A binder for this HeH/LEM domain-containing protein, from an unclassified Hydrogenophaga, faces a chemically mixed site. Its helices and strands set nonpolar side chains among charged ones, so covering the greasy parts risks stripping water from groups that need a polar partner.

The target sequence is: MNRLIPLVAVLITRDAMTILPRDLPEHELPIAQAVFGEDNVEVKGPVDGETVKLDVTQEADRLAGKYGADALEKAYGTNFKGAITKACGSLGELAPDDGDETPSKPLAEMTKAELVAHAEAEGIAIDPDASKAKILEAIRAAA

The starting binder, a 112-residue nanobody, is: EVQLVESGGGLVQAGGSLRLSCVASGITVEDARLAWYRQPPGNERDWVATIFGGFTIYADSVKGRFTVSRDNAKNTLYLQMNSLEPEDTATYYCWDYRNKIWGQGTLVTVSS

Computed backbone of the complex, before any changes:
Amino acid sequence: MNRLIPLVAVLITRDAMTILPRDLPEHELPIAQAVFGEDNVEVKGPVDGETVKLDVTQEADRLAGKYGADALEKAYGTNFKGAITKACGSLGELAPDDGDETPSKPLAEMTKAELVAHAEAEGIAIDPDASKAKILEAIRAAA
Amino acid sequence: EVQLVESGGGLVQAGGSLRLSCVASGITVEDARLAWYRQPPGNERDWVATIFGGFTIYADSVKGRFTVSRDNAKNTLYLQMNSLEPEDTATYYCWDYRNKIWGQGTLVTVSS
Repeated sequence: MNRLIPLVAVLITRDAMTILPRDLPEHELPIAQAVFGEDNVEVKGPVDGETVKLDVTQEADRLAGKYGADALEKAYGTNFKGAITKACGSLGELAPDDGDETPSKPLAEMTKAELVAHAEAEGIAIDPDASKAKILEAIRAAA
Repeated sequence: EVQLVESGGGLVQAGGSLRLSCVASGITVEDARLAWYRQPPGNERDWVATIFGGFTIYADSVKGRFTVSRDNAKNTLYLQMNSLEPEDTATYYCWDYRNKIWGQGTLVTVSS
């Protein structure tokens, strides 16, 4: 399950001489604050119109690999997997699957996976192993 | 229909306090990603704070002075503003990120 998670711009102070600008997924911010110290993470604000596509089922594992499970527990509590999943659901919209992009997109601009999904939704018989060009031709012929 | 209605603005002296309200309908405040923004006279709208998933994040300019809270029974978001300064003078707006809806705004004027 993929979600589009908004980004927040921060400045992370590593020491007096090192300030790192970062755009973090918003749910990651409490973890970064737990690791670096709240006074060392200056929040500049949301990054308008910018999102990252994340697999919510793997997000706790990704963050545990990045920060360590202790940091996740400090920020999100003992059930941090559940809490992170809830935060992602509050933050972001479901991302389309590879073949679930907007219907207004021209057929010529679609990926092969998108064309296959389009054909299935329209009830058009196609060979999913055929080239993109062949699938596109079949969809257009059925119209 | 999603609606956000701000209230509680007014004139206050520097160093004073004020609490703003944002009453929501059509969404559940407890589950929503919501923000406070402010627009100083003649300037662009500035981010103040965002609440999501049990967490609140603040702009550095207000951190330690402003507090966001919820009253889930009243479906209302609050902004408690303490130690107000003249640069806090602005129209304050509630924002729902998911539905992309602003409230009408409430004016806060901080006199020196």

All structures and outcomes here are computed, not measured. Residues are numbered sequentially along each chain, without an antibody numbering scheme. Every edit is made to the binder, and each trial is compared with the current lead, the best design so far.

## Trial 1: R33V

The R33V variant shows reduced predicted binding. A long, positive CDR1 side chain becomes small and nonpolar, but neither design docks reliably, so contacts cannot explain the loss. The starting design remains the current lead.

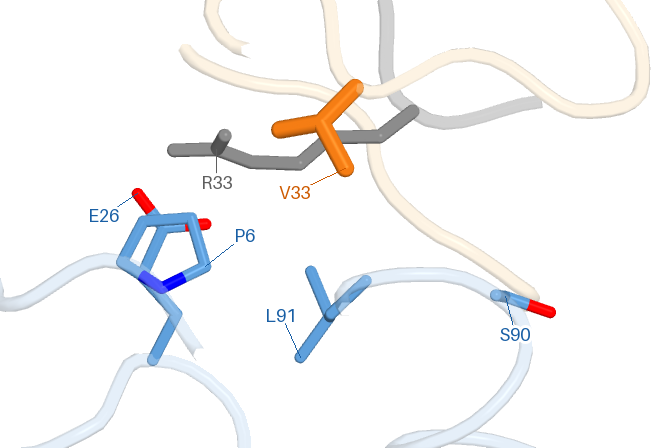
R33V, with the old side chain gray, the new one orange, and target Pro6, Glu26, Ser90 and Leu91 blue. Here and below, any dashes link polar atoms that lie close in one sampled model; the text follows the consensus of the predictions, so the two can differ.

## Trial 2: F55N+R98H

F55N+R98H is predicted to make a better binder. A defined complex emerges, with Asn55 in CDR2 resting against target Tyr76 and His98 in CDR3 hydrogen bonding to target Glu93. Either edit could be responsible, and both carry forward.

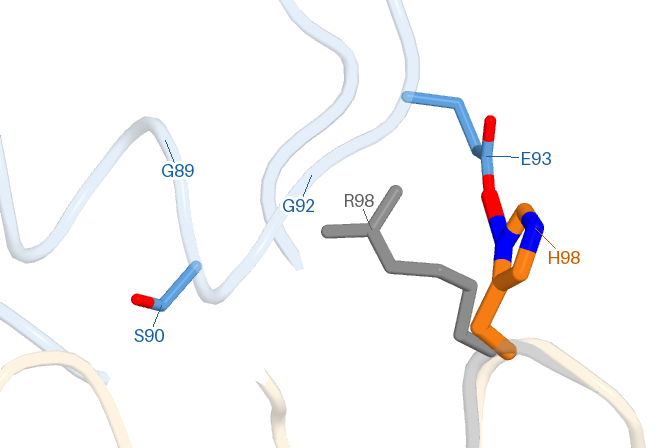
R98H near target Ser90 and Glu93.

## Trial 3: R33K+G53D+Y97G

When R33K+G53D+Y97G enters the current lead, modelled binding is greatly weakened. In the lead, binder Arg33 forms a salt bridge with target Glu26, the binder's Gly53 backbone hydrogen bonds to target Ser90, and binder Tyr97 grazes target Pro46. The variant has no dependable placement, and the blame cannot be divided.

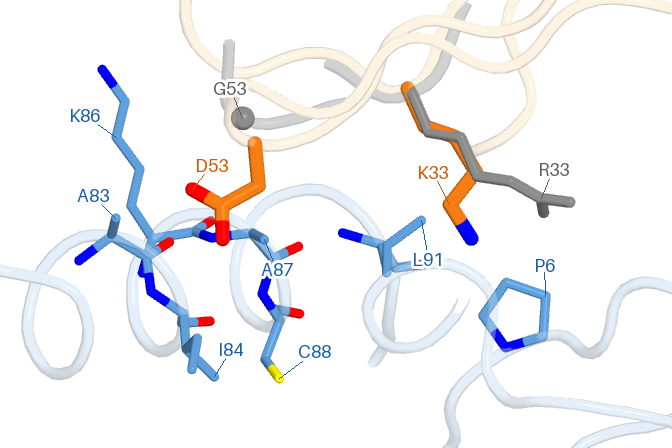
R33K+G53D laid onto the earlier design's pose, near target Pro6, Lys86, Ala87 and Leu91.

## Trial 4: R33P+G53D+Y58I

The R33P+G53D+Y58I variant shows sharply reduced predicted binding and no clear docking. Proline cannot replace the salt bridge of binder Arg33 and may distort the backbone, while binder Tyr58 only brushes target Val43 in the lead. G53D recurs from the previous trial, making it suspect, but it is never tested alone.

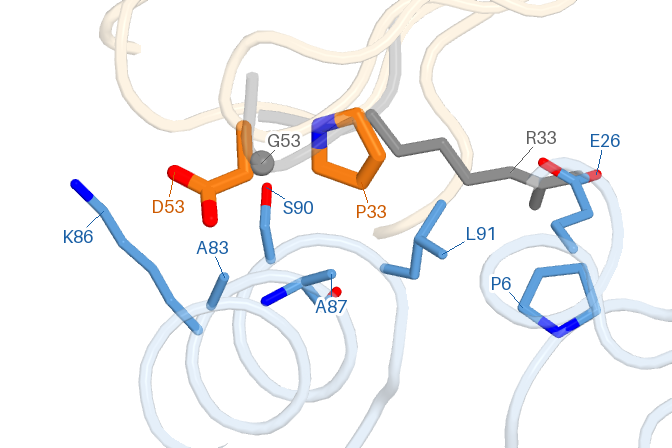
G53D+R33P near target Pro6, Glu26, Ser90 and Leu91.

## Trial 5: R33V+I57L+Y97R

R33V+I57L+Y97R is expected to give a far better binder, and all three edits are kept. Binder Val33 lies against target Ser90 and Leu91, while binder Arg97 takes over the salt bridge to target Glu26 and hydrogen bonds to the target's Leu91 backbone. Binder Leu57 retains isoleucine's contacts with target Glu26 and Leu29 and also reaches Pro30.

The nanobody shifts. Its Asp60 pairs backbone to backbone with target Val43, its Lys100 forms a salt bridge with target Glu93, and its Asn55 meets target Pro30. It gives up backbone hydrogen bonds to target Ser90 and the contact of its Phe52 with target Glu26. Since R33V alone hurts the starting design, valine may be acceptable only in a changed setting, perhaps one where another arginine serves target Glu26.

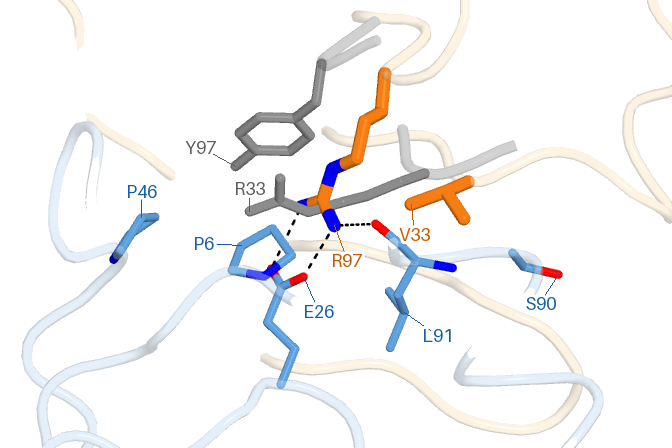
R33V+Y97R near target Glu26, Pro46, Ser90 and Leu91.

## Trial 6: F52L

When F52L is introduced, predicted binding falls steeply. Binder Phe52 nestles against target His27, Ala87 and Leu91, and with leucine no convincing complex forms. Hydrophobicity alone seems insufficient, suggesting that the broad, flat ring matters.

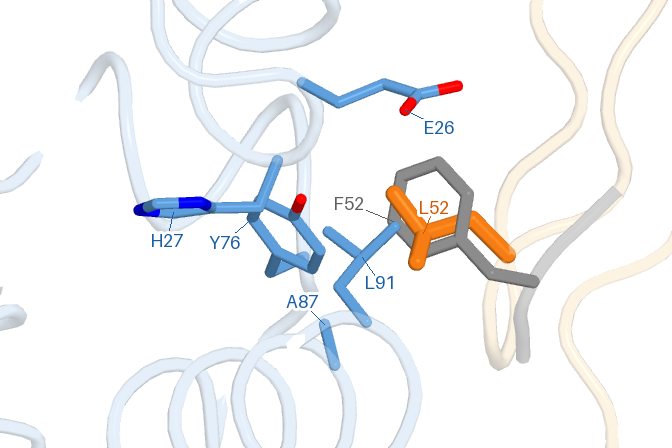
F52L near target His27, Ala87 and Leu91.

## Trial 7: F52Q

The F52Q variant shows much weaker computed binding and no settled position. A flexible, polar amide is probably a poor substitute for a ring covering nonpolar target Ala87 and Leu91.

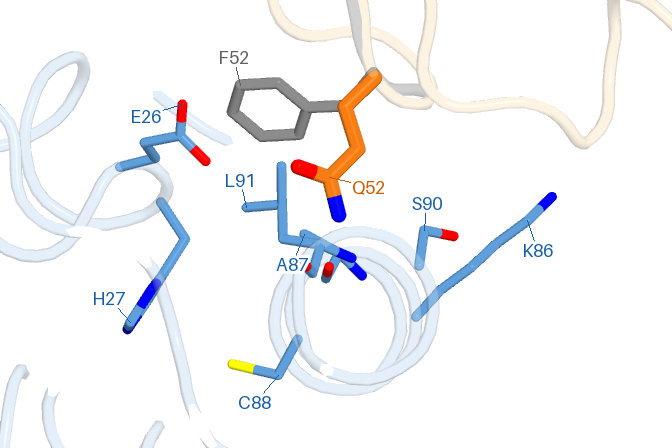
F52Q laid onto the earlier design's pose, near target His27, Ala87 and Leu91.

## Trial 8: V29I+G54P+N55H

V29I+G54P+N55H gives a better predicted binder and becomes the current lead. Binder positions 29 and 54 make no persistent target contact before or after, and binder His55 touches target Pro30 and Tyr76 just as asparagine does. The contacts do not explain the gain, though proline may stiffen CDR2.

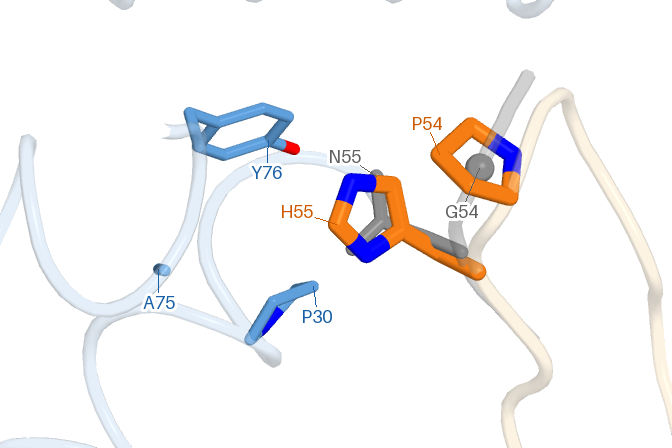
N55H+G54P near target Pro30, Ala75 and Tyr76.

## Trial 9: F52Y+Y58N+R97K

With F52Y+Y58N+R97K in the current lead, modelled binding is much weaker and docking becomes uncertain. Tyrosine adds a hydroxyl near a largely nonpolar patch. Lysine keeps arginine's charge but may fail to span target Glu26 and the Leu91 backbone. Neither effect is separated from the loss of the binder's peripheral Tyr58.

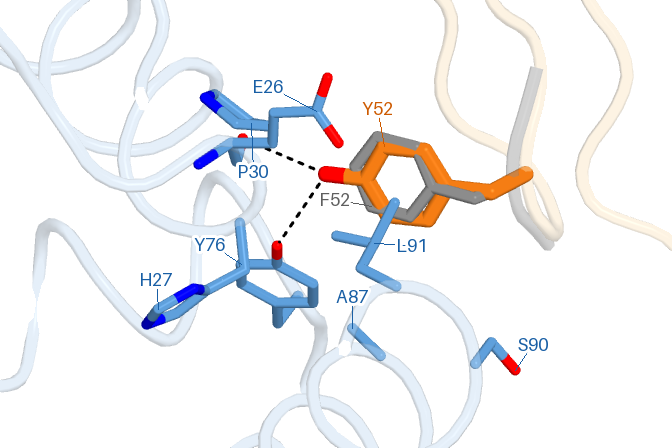
F52Y near target His27, Tyr76, Ala87 and Leu91.

## Trial 10: L57E

The L57E variant shows greatly reduced predicted binding, with no reliable complex. Binder Leu57 sits against target Glu26, Leu29 and Pro30, so glutamate would probably bury a negative charge beside another acid and two nonpolar residues.

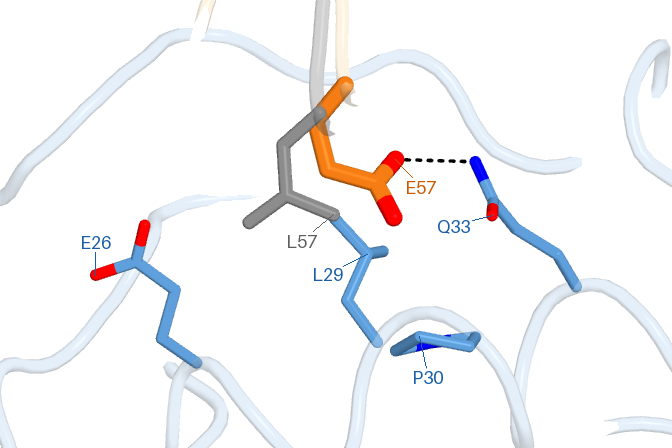
L57E near target Glu26, Leu29 and Pro30.

## Trial 11: L57F

L57F is predicted to make a far worse binder. The ring still touches target Leu29 and Pro30 but trades Glu26 for Gln33, and binder Asp60 loses its backbone hydrogen bond with target Val43. The extra bulk may push those backbones apart.

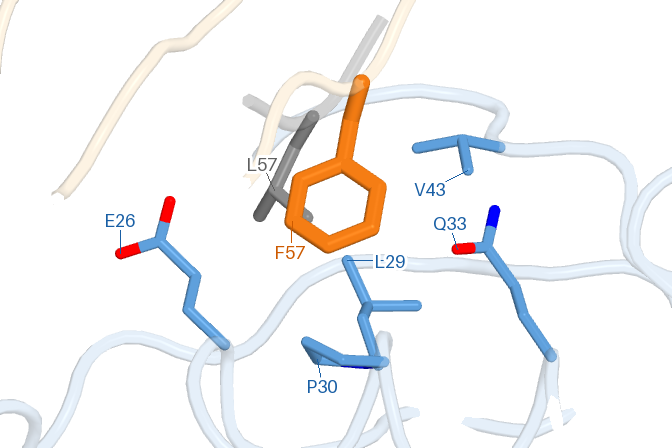
L57F near target Glu26, Leu29, Pro30, Gln33 and Val43.

## Trial 12: T50R+H55F+R97K

When T50R+H55F+R97K is introduced, computed binding drops sharply and the binder has no clear placement. In the lead, binder Thr50 skims target Glu26, yet an arginine there does not rescue a design lacking the binder's His55 and Arg97. Any of the three edits could be harmful.

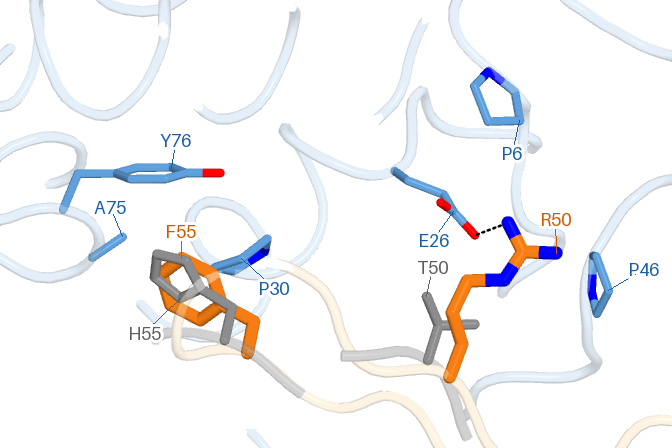
H55F+T50R near target Glu26, Pro30 and Tyr76.

## Trial 13: V33Y+H55F+L57I

The V33Y+H55F+L57I variant shows far weaker predicted binding and uncertain docking. Three packing residues change together. Tyrosine may crowd target Ser90 and Leu91, phenylalanine removes polar ring atoms near target Tyr76, and isoleucine alters the shape facing target Pro30.

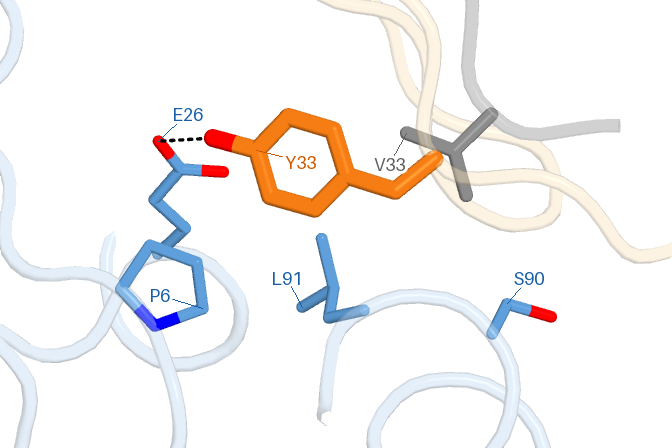
V33Y near target Pro6, Glu26, Ser90 and Leu91.

## Trial 14: F52I+R97S

F52I+R97S is expected to bind far worse, and yields no trustworthy complex. Isoleucine removes the ring lying on target His27, Ala87 and Leu91, while serine cannot form a salt bridge with target Glu26. Both losses may contribute.

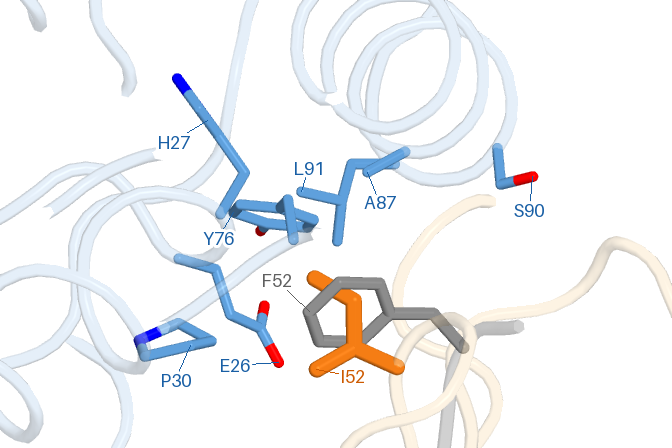
F52I near target Glu26, His27, Ala87 and Leu91.

## Trial 15: G53F

When G53F enters the current lead, predicted binding improves, and the edit is kept. Binder Gly53 has no lasting contact, whereas Phe53 leans on target Lys86, plausibly along its hydrocarbon stem. Binder Asp31 gains a salt bridge with that lysine, binder Pro54 meets target Tyr76, and binder His55 hydrogen bonds to the target's Ala75 backbone. The ring may help seat the surrounding loops.

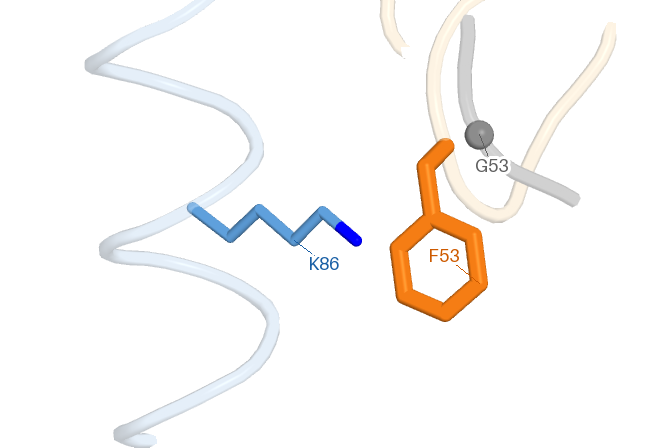
G53F beside target Lys86.

## Trial 16: F53T+L57Y+R97Y

The F53T+L57Y+R97Y variant shows greatly reduced modelled binding and no defined docking. It removes both the ring on target Lys86 and the charge paired with target Glu26. It also puts an aromatic at binder position 57, where phenylalanine alone is already costly.

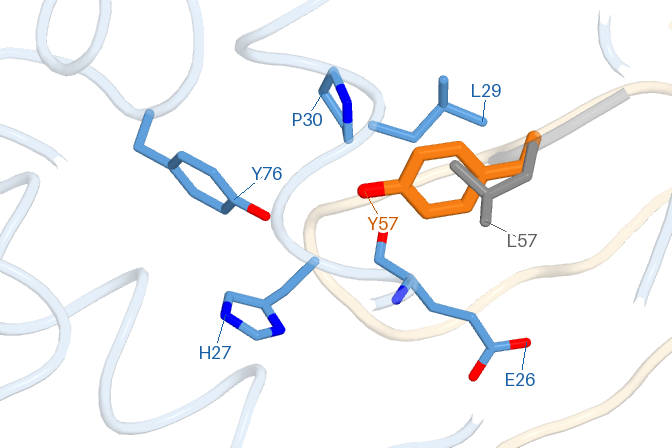
L57Y laid onto the earlier design's pose, near target Glu26, Leu29 and Pro30.

## Trial 17: P54A+H55N

P54A+H55N gives a worse predicted binder. Binder Ala54 loses touch with target Tyr76, and binder Asn55 keeps target Pro30 and Tyr76 but loses the Ala75 hydrogen bond. The salt bridge to target Lys86 also disappears. New contacts from binder Phe53 to target Ala87 and Ser90, and from binder His98 to the target's Ser90 backbone, apparently do not compensate.

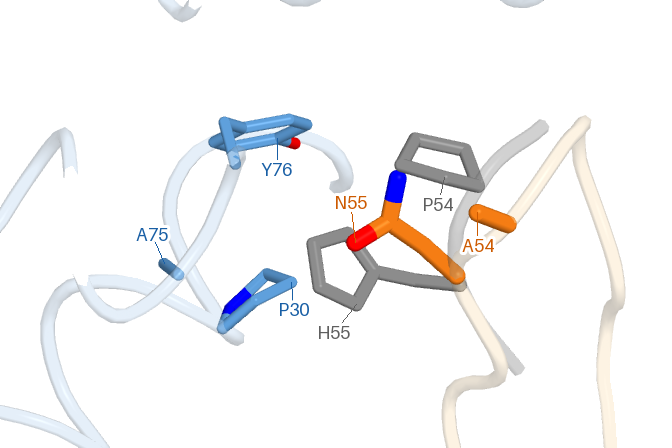
H55N+P54A near target Pro30, Ala75 and Tyr76.

## Trial 18: F52D+F53L+L57M

When F52D+F53L+L57M is introduced, predicted binding is severely weakened and no reliable complex remains. Aspartate brings charge toward target Ala87 and Leu91, a likely penalty, although the changes facing target Lys86 and Leu29 may share the blame.

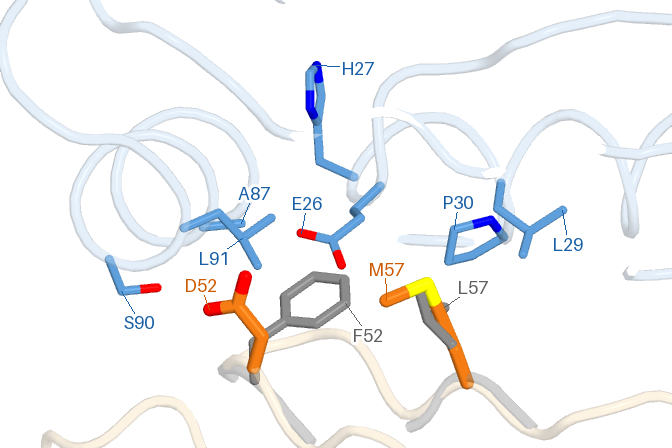
F52D+L57M laid onto the earlier design's pose, near target His27, Leu29, Ala87 and Leu91.

## What the predictions favor

The best design comes from trial 15 and carries V29I+R33V+G53F+G54P+F55H+I57L+Y97R+R98H. It has a confidently modelled interface and is predicted to bind far better than the start.

Its sequence is: EVQLVESGGGLVQAGGSLRLSCVASGITIEDAVLAWYRQPPGNERDWVATIFFPHTLYADSVKGRFTVSRDNAKNTLYLQMNSLEPEDTATYYCWDRHNKIWGQGTLVTVSS

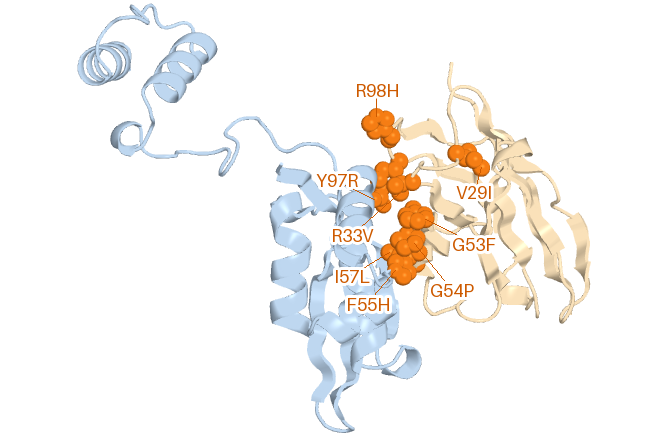
The final complex, with the target pale blue, the binder pale orange, and side chains that differ from the start as orange spheres.

The predictions favor closely fitted nonpolar side chains in CDR2. Single edits give the clearest support for binder Phe52 on target His27, Ala87 and Leu91, binder Leu57 on target Glu26, Leu29 and Pro30, and binder Phe53 on target Lys86. Combined edits support the binder's Pro54 and His55 beside target Tyr76, and its compact Val33 together with an Arg97 that links target Glu26 to the Leu91 backbone.

Around this core, binder Asp31 and Lys100 offer opposite charges to target Lys86 and Glu93, respectively. The unedited framework adds Trp47 against target Val43, Gly45 and Pro46, while its Asp60 and Lys63 hydrogen bond to the target backbone at Val43 and Glu38.

The predictions argue against replacing binder Phe52 with an aliphatic or polar side chain, putting an acid or an aromatic ring at binder position 57, or leaving target Glu26 without a well-placed arginine.